# Antibody variants against a Ktedonobacteraceae peptidase-domain protein

The antibody Fv covered a proline-rich loop, a shorter neighbouring loop, and strands bearing charged and hydrophobic side chains. This surface belonged to a Peptidase S24/S26A/S26B/S26C domain-containing protein from Ktedonobacteraceae. All structures and outcomes here were computed, not measured.

Target sequence: MGCPFIGEVGGGFPSPAEGWRERALDISELLQDHREATFYMVVWGDSMQGAGIADGDLVVVDRALEAQNESIIIALVNDGFLVKRYTQREDGAVILYSAHPRFPPLPIMPQATFEVWGVVTYVVRSLRPGSSLRARLQRWGRREEP

Starting antibody: VH: QVQLQESGPGLVKPSETLSLTCTVSGFLGDRYQLHWVRQAPGKGLEWLGVIDIVGLDDYNTPFTSRLTISVDTSKNQFSLKLSSVTAADTAVYYCARDHLYVIEHWGQGTLVTVSS VL: EIVLTQSPDFQSVTPKEKVTITCRASQSVVGFVHWYQQKPDQSPKLLIKHADELMSGIPSRFSGSGSGTDFTLTINSLEAEDAATYYCQQTAGLPWTFGQGTKLEIK

Numbering runs sequentially along each chain. Each design was made from, and compared with, the best so far, called the reference.

## Heavy-chain Y101I

Heavy-chain Y101, in CDR-H3, lay against target Y97, P104 and P105 and hydrogen-bonded to the backbone of target H100 and F103. Changing it to isoleucine gave a far looser predicted binder, so the start remained the reference. No reliable bound structure emerged, though losing the ring and its hydrogen bonding was a plausible cause.

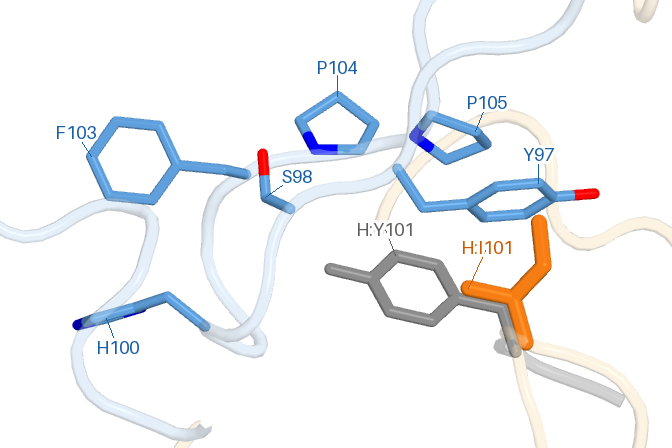
Heavy-chain Y101I, with the old side chain gray, the new one orange, and target residues including Y97, H100 and F103 blue. In every panel, a dashed line is a polar contact in that particular model; the text follows the consensus of the predictions, so the two can differ.

## Heavy-chain Y101H

The same tyrosine, spanning target Y97 and the proline-rich loop, became histidine. With this change, the modelled antibody appeared to bind far more tightly and became the reference.

H101 kept only the contact with target Y97. Heavy-chain D30, V54 and H99 settled against target A51, G50 and E70, respectively, while light-chain H50 lost its hydrogen bond to target Y97. A smaller polar ring may have let the antibody seat better in a way that branched isoleucine could not.

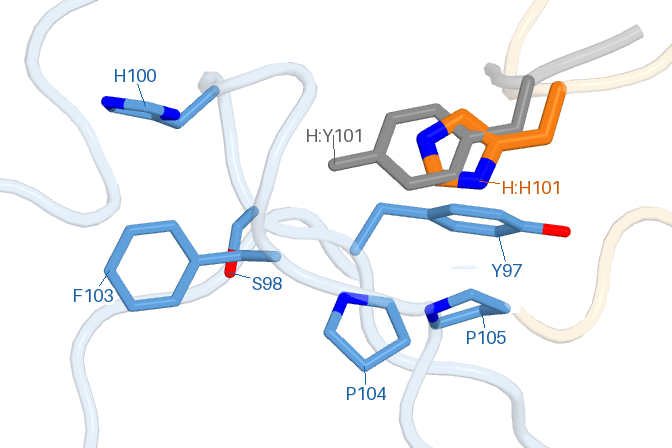
Heavy-chain Y101H beside target Y97, H100, F103, P104 and P105.

## Heavy-chain R31T + D58A

Heavy-chain R31, in CDR-H1, formed a salt bridge with target E70 but also pressed against the positive target R85. Heavy-chain D58, in CDR-H2, touched target R102. Once both were changed, binding was expected to increase, and the pair was carried forward.

T31 still met target R85, A58 only grazed target R102, and heavy-chain H99 lost its packing against target E70. Relief of charge repulsion may have outweighed the lost salt bridge, although neither change was tested alone.

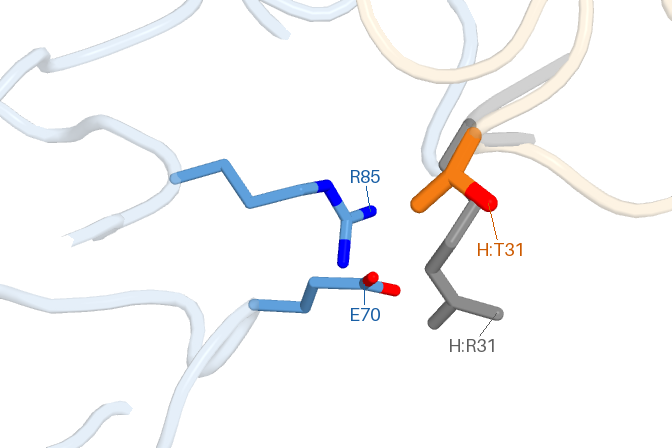
Heavy-chain R31T with target E70 and R85.

## Heavy-chain D52V + light-chain H50Q

Heavy-chain D52, in CDR-H2, skimmed target G50, A99 and P101, and light-chain H50, in CDR-L2, brushed target R89, I95 and Y97. Per the model, binding after these changes moved neither up nor down appreciably, and the reference stayed.

V52 rested on target P101, while Q50 made a backbone hydrogen bond with target R89 and also bonded to target Y97. Light-chain E53 lost its salt bridge to target R89, perhaps cancelling those gains.

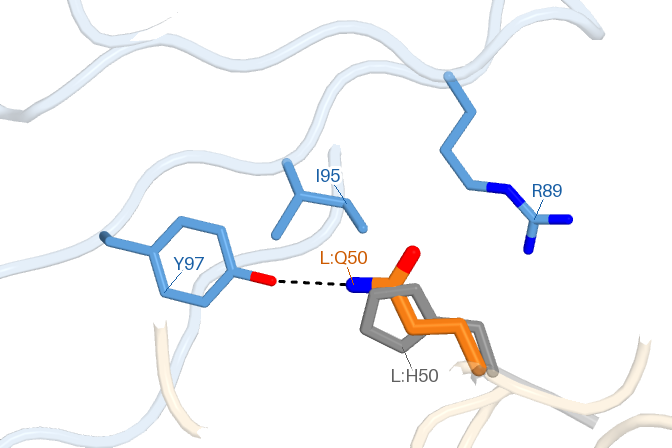
Light-chain H50Q near target R89, I95 and Y97.

## Light-chain V30Y

Light-chain V30, in CDR-L1, sat against target P107. Taken alone, the tyrosine variant was predicted to bind about as tightly as the reference and was not kept. Its ring reached target M109 as well as P107, suggesting that extra coverage at this edge was worth little.

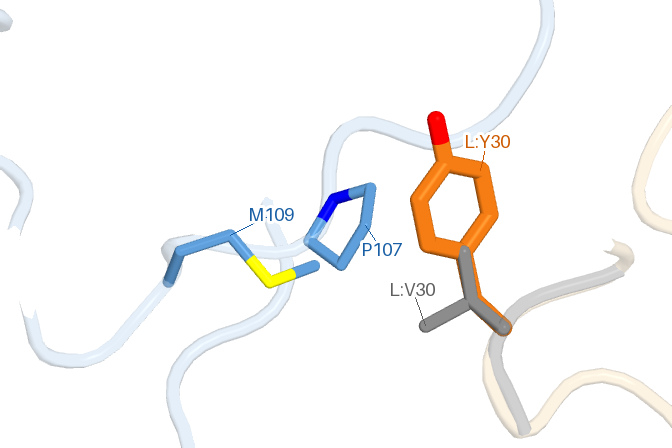
Light-chain V30Y beside target P107 and M109.

## Heavy-chain T31R + light-chain L94R

Heavy-chain T31 touched target R85, and light-chain L94, in CDR-L3, leaned on target R102. Arginine was evaluated at both positions, and the result was a far looser predicted binder that was set aside.

R31 regained the salt bridge to target E70, along with its closeness to target R85. R94 hydrogen-bonded to the backbone of target P101 and lay against target R102. Each new arginine thus sat beside a target arginine, making repulsion a likely cost, though their shares could not be separated.

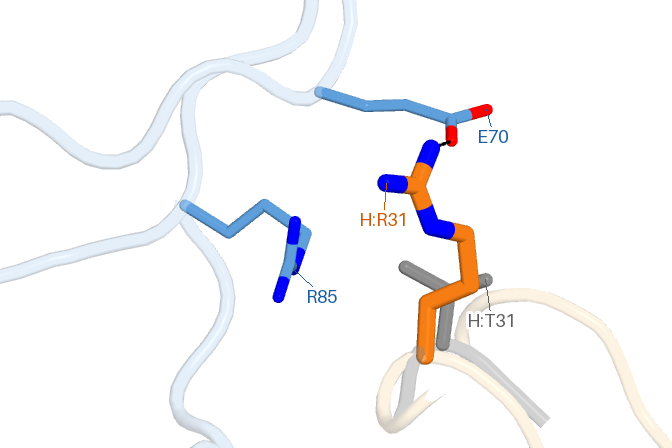
Heavy-chain T31R with target E70 and R85.

## Heavy-chain V54T + light-chain L94K

Heavy-chain V54, in CDR-H2, covered target G50, while light-chain L94 contacted target R102. With threonine and lysine in their places, the modelled antibody appeared to bind about as tightly, leaving the reference unchanged.

T54, similar in shape to valine, kept its contact. K94 traded packing against target R102 for a hydrogen bond to the backbone of target P101, and heavy-chain H101 picked up target P105. A positive charge at light-chain 94 therefore seemed tolerable in this pairing.

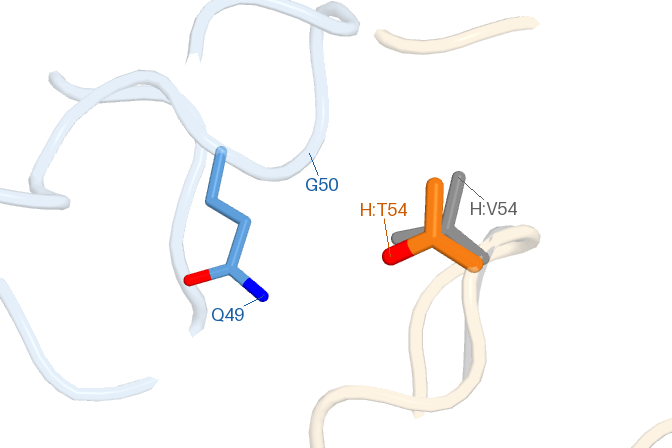
Heavy-chain V54T near target Q49 and G50.

## Heavy-chain Y32H + light-chain A92M

Heavy-chain Y32, in CDR-H1, had no consistent contact with the target, and light-chain A92, in CDR-L3, only grazed target P104 and P105. Once both were replaced, binding was expected to increase, and this design became the reference.

H32 still made no lasting contact, and M92 brushed the same prolines just as lightly. The contacts did not explain the gain, and neither change could be credited alone.

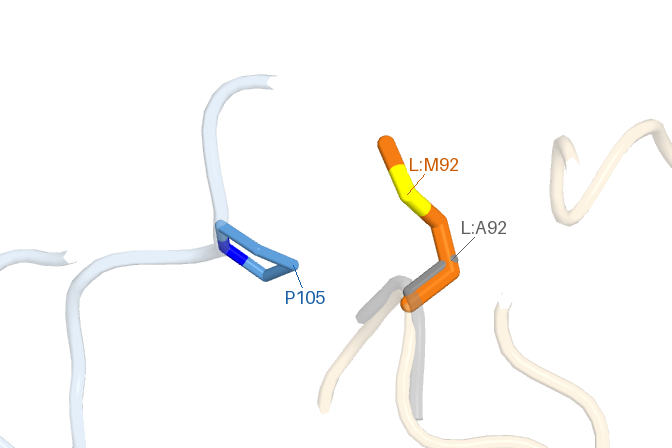
Light-chain A92M beside target P105.

## Heavy-chain D30L

Heavy-chain D30, in CDR-H1, touched target A51 and formed a salt bridge with target R85. Per the model, binding moved downward after the change to leucine, so aspartate stayed. L30 preserved the contact with target A51 but could not pair with the arginine, which suggested that the negative charge mattered here.

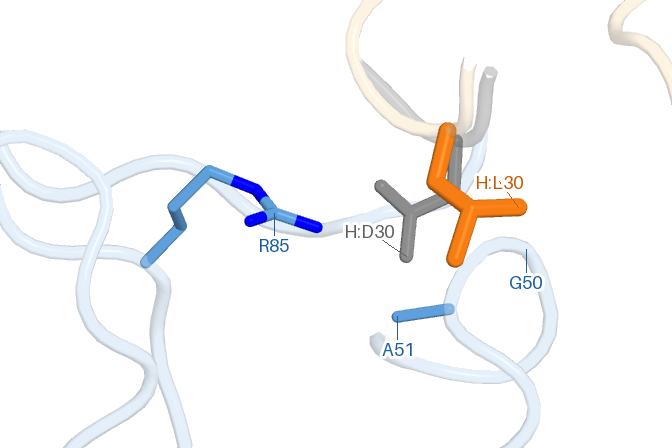
Heavy-chain D30L with target G50, A51 and R85.

## Light-chain F32L + L94I

Light-chain F32, in CDR-L1, lay across target I95, P105 and P107, and light-chain L94 met target R102. Taken together, these changes were predicted to leave binding about level and were not kept.

L32 reached only target P105, and I94 skimmed target P101, which heavy-chain Q33 released. New packing may have compensated: heavy-chain A58 on target P101, heavy-chain H101 on target P105, and light-chain M92 on target P107.

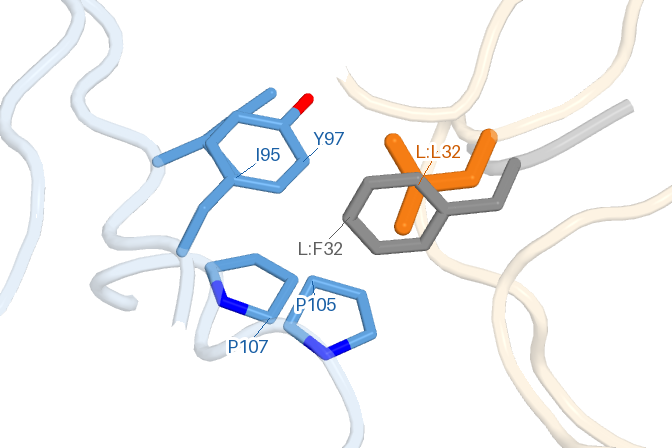
Light-chain F32L among target I95, Y97, P105 and P107.

## Heavy-chain Q33E

Heavy-chain Q33, in CDR-H1, rested on target P101. Glutamate was evaluated here and gave about as tight a predicted binder as the reference, which stayed. The similarly shaped E33 touched the same proline, and its charge apparently made little difference.

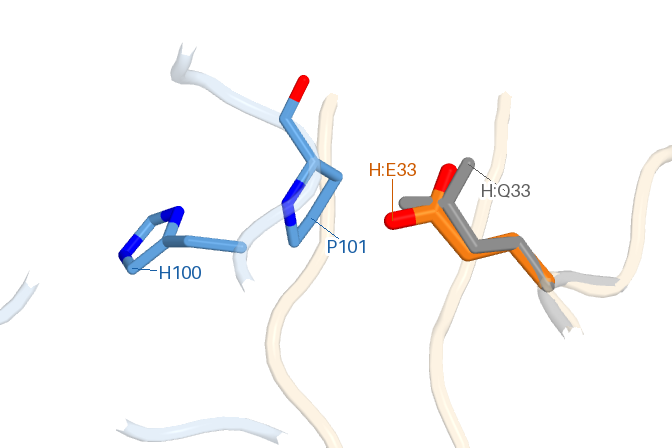
Heavy-chain Q33E near target H100 and P101.

## Heavy-chain D52Y

Heavy-chain D52 made only glancing contact with target G50, A99 and P101. With tyrosine there, the modelled antibody appeared to bind less tightly, and the change was dropped.

Y52 pressed against those residues and target H100, whose backbone it also hydrogen-bonded. Heavy-chain A58 and light-chain L94 gained contact with target P101 as heavy-chain Q33 lost it. However, heavy-chain D57 lost its salt bridge and backbone hydrogen bond to target R102. The bulky ring may have displaced interactions worth more than those it added.

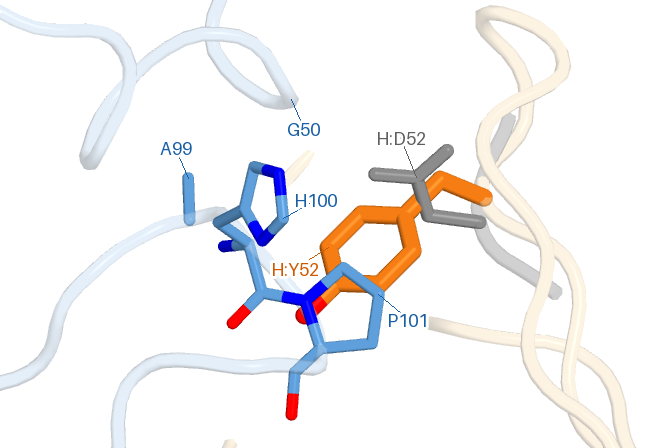
Heavy-chain D52Y among target G50, A99, H100 and P101.

## Heavy-chain Q33A + L56T

Heavy-chain Q33 touched target P101, and heavy-chain L56, in CDR-H2, lay against target Q49, H100 and P101. Once both were shortened, binding was expected to stay roughly level, and the reference was retained.

A33 lost contact, while T56 hydrogen-bonded to target Q49 and still met target H100 and P101. Heavy-chain V50 and D52 closed in on that proline, possibly making up for the missing glutamine.

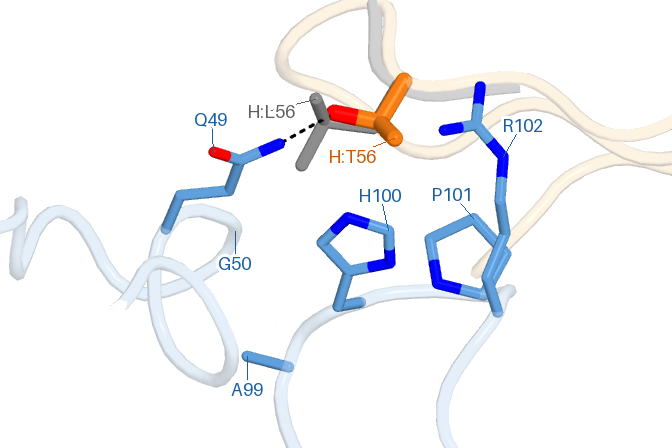
Heavy-chain L56T with nearby target residues including Q49, H100 and P101.

## Heavy-chain D52S + light-chain L94Y

Heavy-chain D52 brushed target G50, A99 and P101, and light-chain L94 leaned on target R102. Per the model, binding after the changes to serine and tyrosine moved downward, so neither was kept. Neither new side chain held a stable contact with the target. That lost packing may have contributed, but either change could have been responsible.

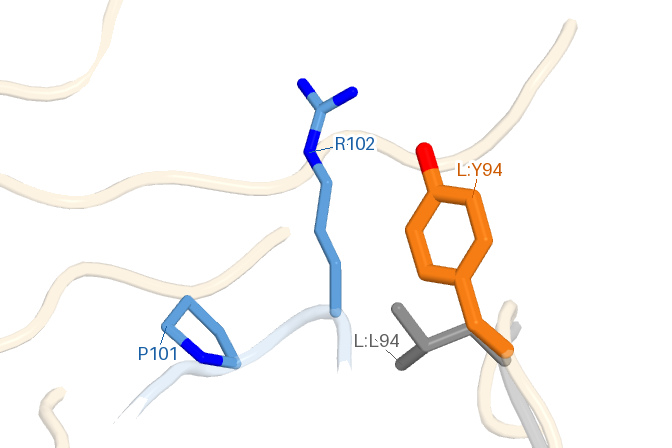
Light-chain L94Y near target P101 and R102.

## Heavy-chain Q33I + light-chain V30F

Heavy-chain Q33 and light-chain V30 rested on target P101 and P107, respectively. Taken as a pair, the changes were predicted to weaken binding and were set aside.

I33 lost contact, while F30 covered target P107 and M109. Heavy-chain V50 gained target P101 and heavy-chain H101 gained target P104 and P105, but heavy-chain V54 left target G50. The antibody may have shifted unfavorably, with no clear way to blame one change.

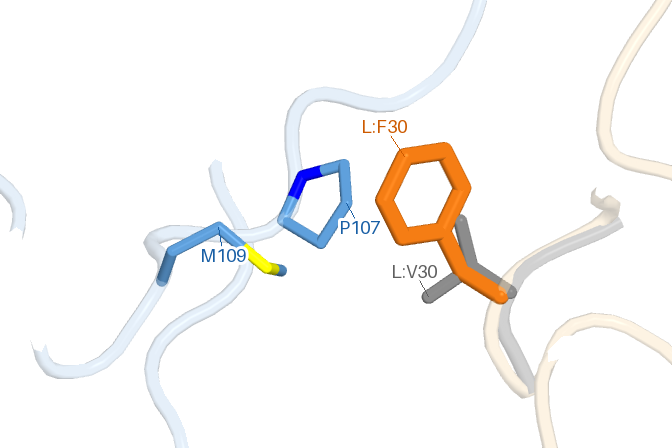
Light-chain V30F beside target P107 and M109.

## Light-chain L94I

Light-chain L94, which lay against target R102, was now changed to isoleucine by itself. The result was about as tight a predicted binder as the reference, and leucine stayed. I94 only grazed target P101, suggesting that leucine's contact with the arginine was dispensable.

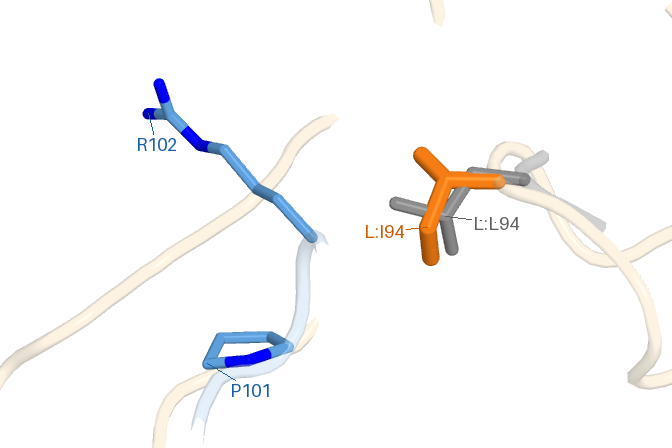
Light-chain L94I near target P101 and R102.

## Heavy-chain L56I

Heavy-chain L56 contacted target Q49, H100 and P101. With isoleucine, the modelled antibody appeared to bind about as tightly, and the reference stood. I56 kept the same partners, and heavy-chain D52 settled onto target P101. The site seemed to accept either branching pattern.

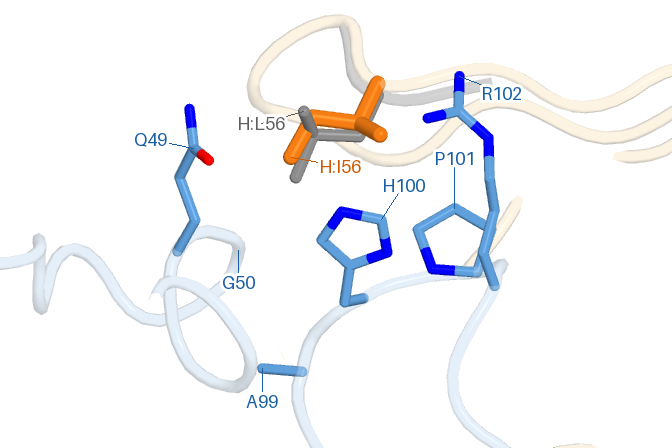
Heavy-chain L56I with surrounding target residues including Q49, H100 and P101.

## The best design and what the predictions favor

The best design carried heavy-chain R31T + Y32H + D58A + Y101H and light-chain A92M. It was predicted to bind far more tightly than the start, with a confidently modelled interface.

Final antibody: VH: QVQLQESGPGLVKPSETLSLTCTVSGFLGDTHQLHWVRQAPGKGLEWLGVIDIVGLDAYNTPFTSRLTISVDTSKNQFSLKLSSVTAADTAVYYCARDHLHVIEHWGQGTLVTVSS VL: EIVLTQSPDFQSVTPKEKVTITCRASQSVVGFVHWYQQKPDQSPKLLIKHADELMSGIPSRFSGSGSGTDFTLTINSLEAEDAATYYCQQTMGLPWTFGQGTKLEIK

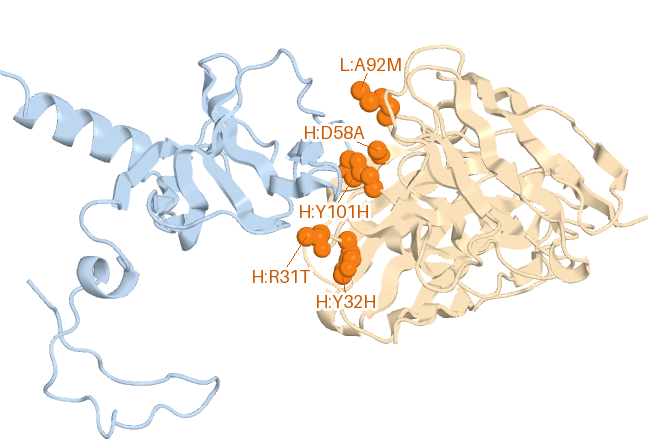
The whole final complex, with the target pale blue, the antibody pale orange, and side chains that differ from the start as orange spheres.

At target Y97, the predictions favored histidine at heavy-chain 101, far above tyrosine, with isoleucine far below both. Near target R85, they favored an acidic residue at heavy-chain 30 and, on evidence from paired changes only, neutral threonine over arginine at heavy-chain 31. Heavy-chain H32 and light-chain M92 were favored together, for unclear reasons.

The modelled interface also rested on heavy-chain D57 pairing with target R102, light-chain D52 pairing with target R89, and heavy-chain H99 and L100 around target E70 and Y97, although none was varied. Heavy-chain 33, 54 and 56 and light-chain 30, 32 and 94 supplied packing, and each tolerated at least one replacement without a predicted gain.

Overall, the predictions favored acidic partners for the target's arginines and moderately sized side chains along its loops. They argued against placing arginine beside those arginines, putting a bulky ring at heavy-chain 52, or assuming that more contact means higher predicted affinity.